Biochemist: What is the target, and where does the binder sit?

Structural biologist: It is a Bacteroidota protein containing a glycosyl transferase family 1 domain. The binder, a nanobody, faces a glutamate-rich helical surface and neighbouring loops. All structures and binding effects here are predicted, not measured.

Biochemist: Here are the sequences, with the nanobody numbered sequentially rather than by an antibody scheme.

Target: MIVPLFSGSGIRIKIIEGMALGKAIISTAIGAEGIDYKNGENILIANTPEEFLEAVEKCSESREFCNFIGSNARKLIEEKHNLDLITQKLEKFYKMVLEN

Starting nanobody: DVQLVESGGGSVQAGGSLRLSCAASGKISLFTNVGWFRQAPGKEREGVAAGRLFKGRTYYADSVKGRFTVSLDNAENTVYLQMNSLKPEDTALYYCAATYAITSDALDPELYSYWGQGTQVTVSS

Here is the predicted structure of the unmutated complex.
Amino acid sequence: MIVPLFSGSGIRIKIIEGMALGKAIISTAIGAEGIDYKNGENILIANTPEEFLEAVEKCSESREFCNFIGSNARKLIEEKHNLDLITQKLEKFYKMVLEN
Amino acid sequence: DVQLVESGGGSVQAGGSLRLSCAASGKISLFTNVGWFRQAPGKEREGVAAGRLFKGRTYYADSVKGRFTVSLDNAENTVYLQMNSLKPEDTALYYCAATYAITSDALDPELYSYWGQGTQVTVSS
């Protein structure tokens, strides 16, 4: 699944949603700002029309590459969620220690 | 994870030829670019030759055009660099590198994520 995203309000939310669904996201560096991505592994960064065209063509002609990017994208989102859960557990533990 | 292992380096007299090989442990067909870079003592690492897997385009530094040829063998998961008419200034440590990222400059080392350990090429006068 290819999702070319260029710019606009709420673009980061759509990128995160697409990554969570295992989609191969193509975005500008500005559009993906704030996401802890690795270009070429869990997202494709393209900043020029030529780069976008090449990314779209590669993903459309290689299902294996598209699935590689998308599955790595989902792993990134899942790892972030697990880290948030661990942080919440540590905060609860520290509160219990301090209140006793 | 991806491993790149270079071979084929050595010593040769000026005017001679060498063929470098780069074996990949991952599927080479998934990379966007695979290329050869070199670093001489006291110099910055520079792009020498690269192949774009999609669409089969090749790119060369001006200093090696007409003398070096990069080729890709998806079935053997290997990248080759044929170096002809070698000059003493071609003496360097040669690296194979690869990236999944989309690049506008195939010879920019900053855009490559996976690197071999290098193979030495020495060209004597």

How do they meet?

Structural biologist: CDR1 lies against target Lys58, Glu64 and Phe65, and CDR2 along the target helix from Glu54 to Glu61. CDR3 spans the target's Asn39–Glu41 loop, Glu51, Ala55, Phe65 and Phe68.

Biochemist: The first trial edits the nanobody with p.Arg52Thr/p.Tyr100Trp. What happens?

Structural biologist: Predicted binding is weaker. In CDR2, Arg52 starts with a salt bridge to target Glu54; in CDR3, Tyr100 rests against target Gly40, Phe65 and Phe68. The edited nanobody cannot be placed reliably, so the cause stays open.

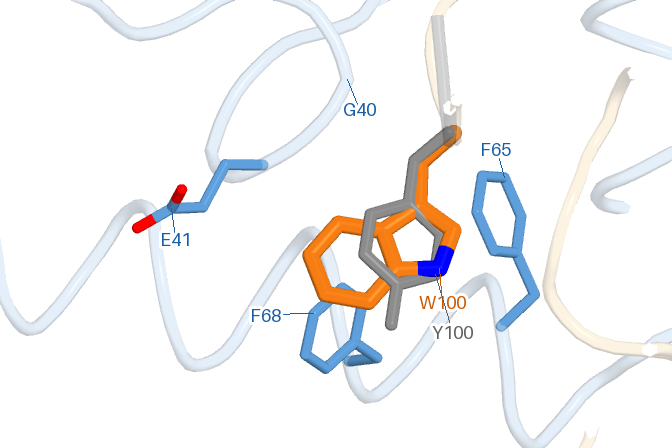
The p.Tyr100Trp edit near target Gly40, Phe65 and Phe68, with the old side chain gray, the new one orange and target residues blue. Here and below, any dashes link polar atoms that lie close in one sampled model; the text goes by what most predictions agree on, which may be fewer bonds.

Biochemist: And p.Leu30Asn/p.Arg52Tyr?

Structural biologist: Computed binding goes down. In CDR1, Asn30 keeps leucine's backbone hydrogen bond to target Lys58 but not its packing against Glu64 and Phe65. Tyr52 still touches target Glu54, whose salt bridge passes to binder Arg57. Lost packing may contribute, but the edits are not separated.

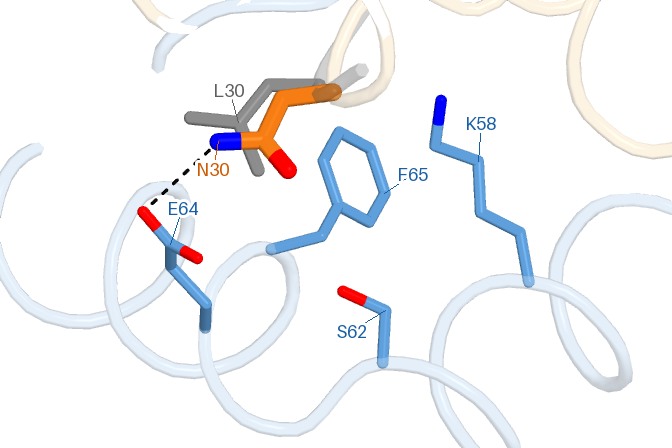
The p.Leu30Asn edit near target Lys58, Glu64 and Phe65.

Biochemist: What about p.Lys27Asp/p.Leu30Phe, both in CDR1?

Structural biologist: The pair is predicted to be damaging. Aspartate replaces a lysine paired with target Glu64, so repulsion is plausible, but the modelled complex is too uncertain to show what either new residue does.

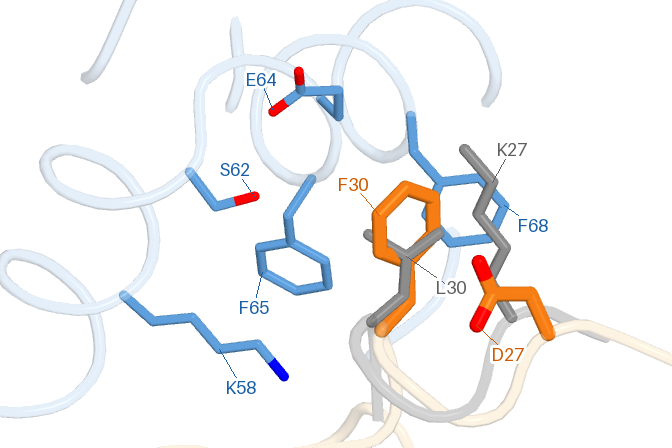
The p.Lys27Asp/p.Leu30Phe edits near target Glu64 and Phe65.

Biochemist: Still in CDR1, p.Thr32Gly?

Structural biologist: It is predicted to weaken binding. Glycine lacks the hydroxyl that can hydrogen-bond to target Lys58, and that bond disappears. Despite gains elsewhere, CDR3 loses contacts with target Glu51 and Phe65, suggesting threonine helps seat the loops.

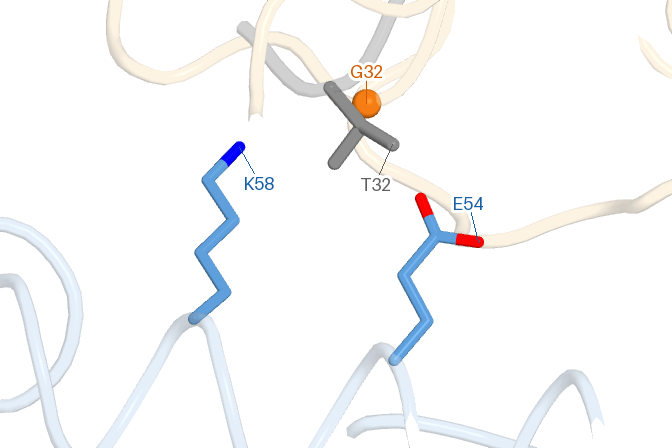
The p.Thr32Gly edit near target Glu54 and Lys58.

Biochemist: How does p.Leu30Tyr/p.Phe54Ser fare?

Structural biologist: Predicted binding is weaker. Tyr30 retains only the backbone bond to target Lys58. In CDR2, small Ser54 gives up phenylalanine's packing against target Glu57, Lys58 and Glu61. Binder Phe31 and Thr32 also lose their hydrogen bonds to that lysine.

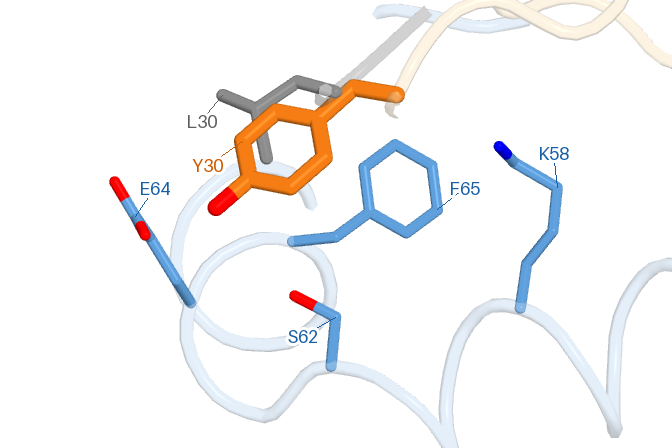
The p.Leu30Tyr edit near target Lys58, Glu64 and Phe65.

Biochemist: Next is p.Arg52Ile/p.Lys55Ile in CDR2.

Structural biologist: Computed binding goes down. Ile52 loses the salt bridge to target Glu54, while position 55 only grazes target Glu57 either way. Removing two positive charges probably suits this acidic helix poorly.

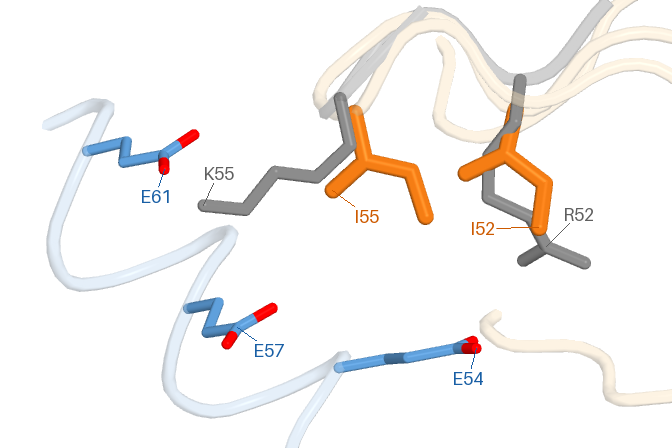
The p.Arg52Ile/p.Lys55Ile edits near target Glu54 and Glu57.

Biochemist: What does p.Ser104Arg do in CDR3?

Structural biologist: It is predicted to be tolerated, with no clear gain. Arginine keeps serine's packing against target Glu51 but loses the hydrogen bond and forms no salt bridge. The best design so far remains the starting one.

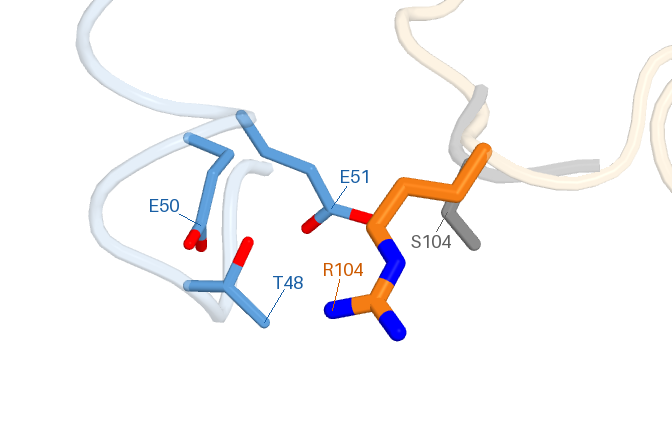
The p.Ser104Arg edit near target Glu50 and Glu51.

Biochemist: And p.Arg52Leu alone?

Structural biologist: Predicted binding is about the same, and the edit is not kept. Leucine hardly reaches target Glu54, but binder Arg57 takes over the salt bridge, which may compensate.

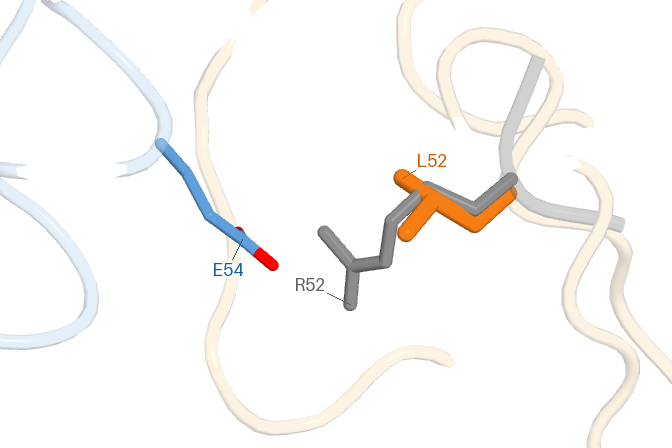
The p.Arg52Leu edit beside target Glu54.

Biochemist: What about p.Leu30Asn/p.Tyr100Arg?

Structural biologist: Computed binding goes up, making this the best design so far. Asn30 now hydrogen-bonds to target Ser62 and Glu64. Arg100 covers target Gly40, Phe65 and Phe68 as tyrosine does, and brings positive charge to an acidic surface. Binder Ser29 bonds to target Lys58 through the backbone, Thr32 shifts from that lysine to target Phe65, and Lys27 loses its salt bridge. Asn30 also appears in a losing pair, so neither edit gets sole credit.

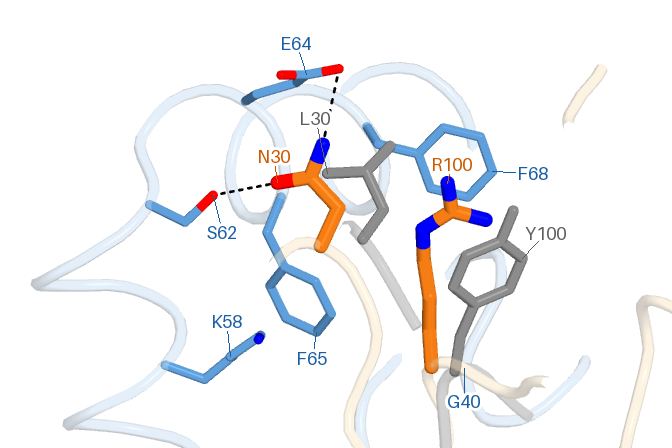
The p.Leu30Asn/p.Tyr100Arg edits near target Ser62, Glu64, Phe65 and Phe68.

Biochemist: On that background, p.Leu53Glu in CDR2?

Structural biologist: It is predicted to strengthen binding and is carried forward. Leucine only brushes target Lys58, whereas glutamate packs against it and forms a salt bridge. That pairing apparently outweighs the like charge of nearby target Glu61. Binder Lys55 also pairs with target Glu50.

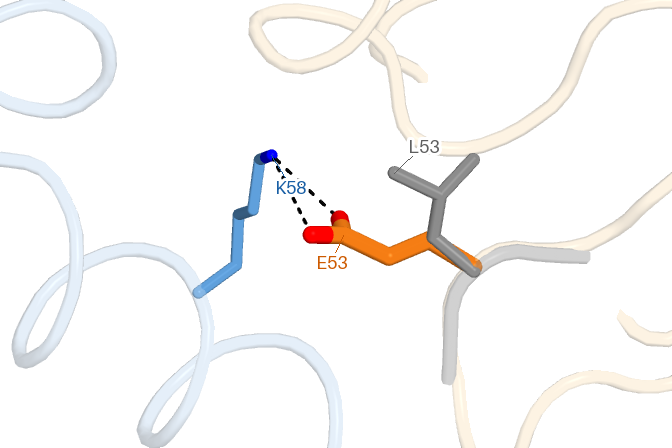
The p.Leu53Glu edit beside target Lys58.

Biochemist: Then p.Arg52Leu/p.Ser113Thr?

Structural biologist: Predicted binding is weaker. Leu52 loses the salt bridge to target Glu54, this time with no replacement there. In CDR3, Thr113 loses serine's hydrogen bond to target Glu41. Leu52 is tolerated on the starting design, but the changed background prevents blaming threonine alone.

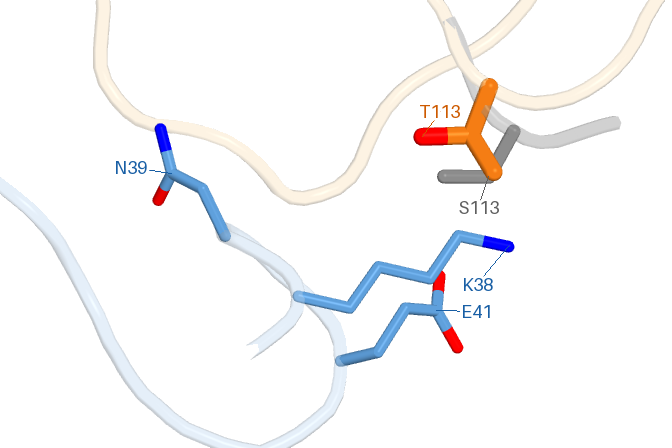
The p.Ser113Thr edit near target Asn39 and Glu41.

Biochemist: What comes of p.Asn30Gln/p.Phe31Gln in CDR1?

Structural biologist: Computed binding goes down sharply. Locally little seems amiss: Gln30 keeps the contacts with target Glu64, and Gln31 gains a backbone bond to target Lys58. However, binder Glu53 loses its salt bridge to that lysine and Thr32 leaves target Phe65, so the harm may be indirect.

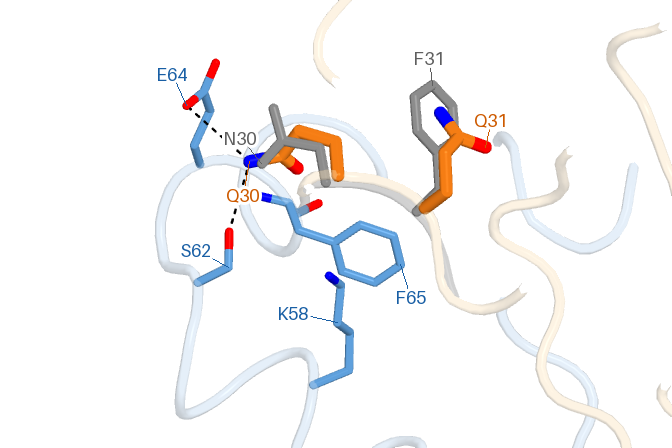
The p.Asn30Gln/p.Phe31Gln edits near target Lys58 and Glu64.

Biochemist: And p.Phe54Trp/p.Ile102Val?

Structural biologist: Together they are predicted to be advantageous, giving a new best design so far. Binder Phe54 by now lies against target Glu50, Leu53 and Glu54; the larger tryptophan also reaches Glu57 and hydrogen-bonds to Glu50. In CDR3, Val102 keeps isoleucine's contacts with target Glu51, Glu54 and Ala55. Neighbouring Thr103 gains target Asn39 and Ile45, perhaps because valine lets the loop settle closer. Either edit could contribute.

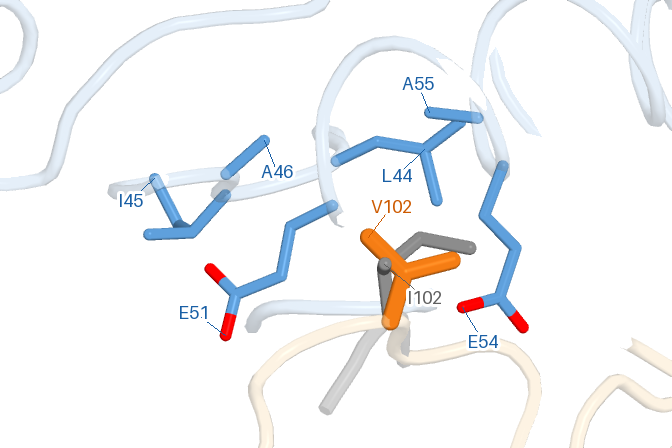
The p.Ile102Val edit near target Glu51, Glu54 and Ala55.

Biochemist: How about p.Ser29Phe/p.Tyr114His?

Structural biologist: Predicted binding is much weaker. In CDR1, Phe29 preserves the backbone bond to target Lys58. In CDR3, the shorter His114 loses tyrosine's hydrogen bond and packing with target Glu41. Binder Trp54 also slides away from target Glu50 and Leu53, so the disruption looks widespread.

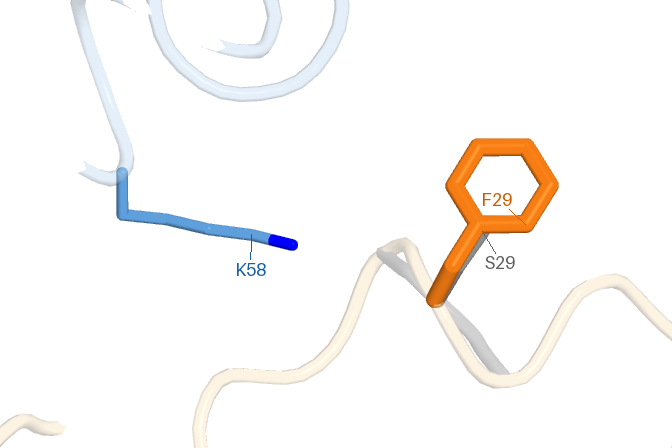
The p.Ser29Phe edit beside target Lys58.

Biochemist: What about p.Asn30Gly/p.Thr32Ser?

Structural biologist: These edits are predicted to weaken binding. Gly30 trades the hydrogen bond to target Glu64 for a backbone bond to target Lys58. Ser32, lacking threonine's methyl group, no longer packs against target Phe65. Both losses could matter.

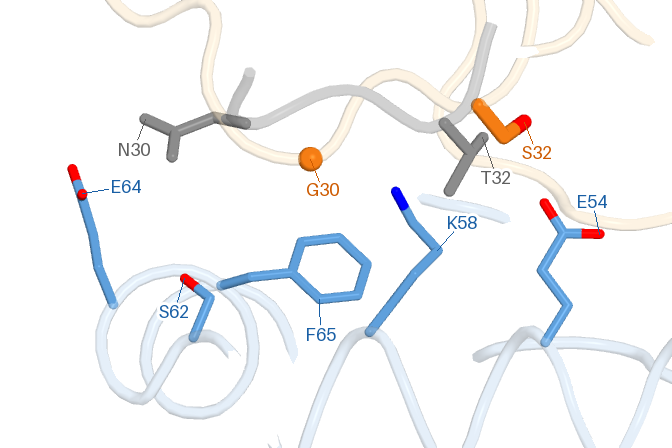
The p.Asn30Gly/p.Thr32Ser edits near target Lys58, Glu64 and Phe65.

Biochemist: And p.Glu53Val?

Structural biologist: Computed binding goes down steeply. Valine forfeits the salt bridge and packing with target Lys58, while binder Asn30 and Trp54 lose their hydrogen bonds. Glutamate outperforms both leucine and valine in single edits, suggesting its charge pairing helps hold the surrounding contacts in place.

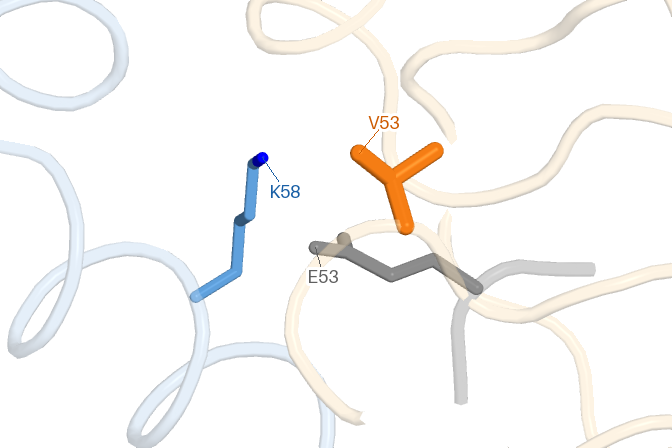
The p.Glu53Val edit beside target Lys58.

Biochemist: What happens with p.Trp54Val/p.Arg100Tyr?

Structural biologist: The pair is predicted to be severely damaging. Val54 makes no lasting contact where tryptophan covers the target helix, and CDR1 loses contacts with target Glu64 and Phe65. Tyr100 touches the same residues as arginine. Losing the large ring is the more visible explanation, though losing the charge may also count.

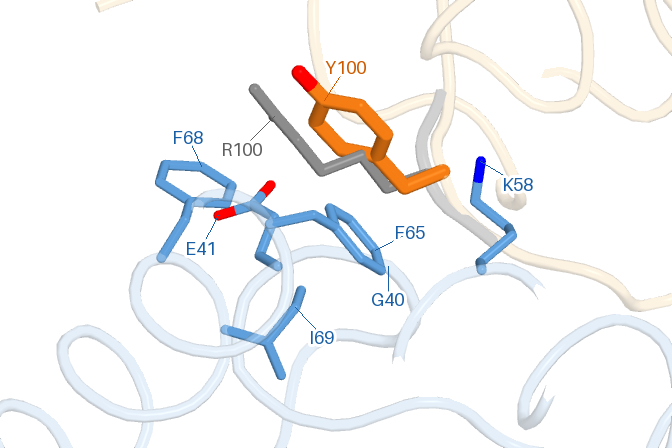
The p.Arg100Tyr edit near target Gly40, Phe65 and Phe68.

Biochemist: Which design is best overall?

Structural biologist: The one carrying p.Leu30Asn/p.Leu53Glu/p.Phe54Trp/p.Tyr100Arg/p.Ile102Val. Its predicted binding is much stronger than the starting nanobody's, and its interface is modelled with confidence.

Final nanobody: DVQLVESGGGSVQAGGSLRLSCAASGKISNFTNVGWFRQAPGKEREGVAAGREWKGRTYYADSVKGRFTVSLDNAENTVYLQMNSLKPEDTALYYCAATRAVTSDALDPELYSYWGQGTQVTVSS

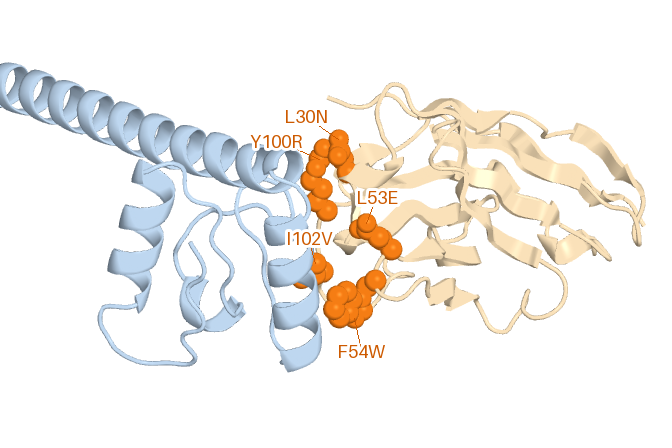
The final complex, with the target pale blue, the binder pale orange and side chains that differ from the start as orange spheres.

Biochemist: So what does this target want from a binder?

Structural biologist: The predictions most clearly favor glutamate at binder position 53, paired with target Lys58, and threonine over glycine at 32. Evidence from paired edits favors a large aromatic at 54 along the target helix, asparagine at 30 bonding to target Glu64, arginine at 100 over target Phe65 and Phe68, and a compact hydrophobic residue at 102 against target Ala55.

Around these, the favored design meets target glutamates with positive charges at binder positions 27, 52 and 57, and offers Ser113 and Tyr114 as hydrogen-bond partners for target Glu41. The predictions argue against aliphatic residues at 53, small ones at 32 or 54, and removing several positive charges from CDR2. Added positive charge alone, as at 104, brings no predicted gain without a well-placed partner.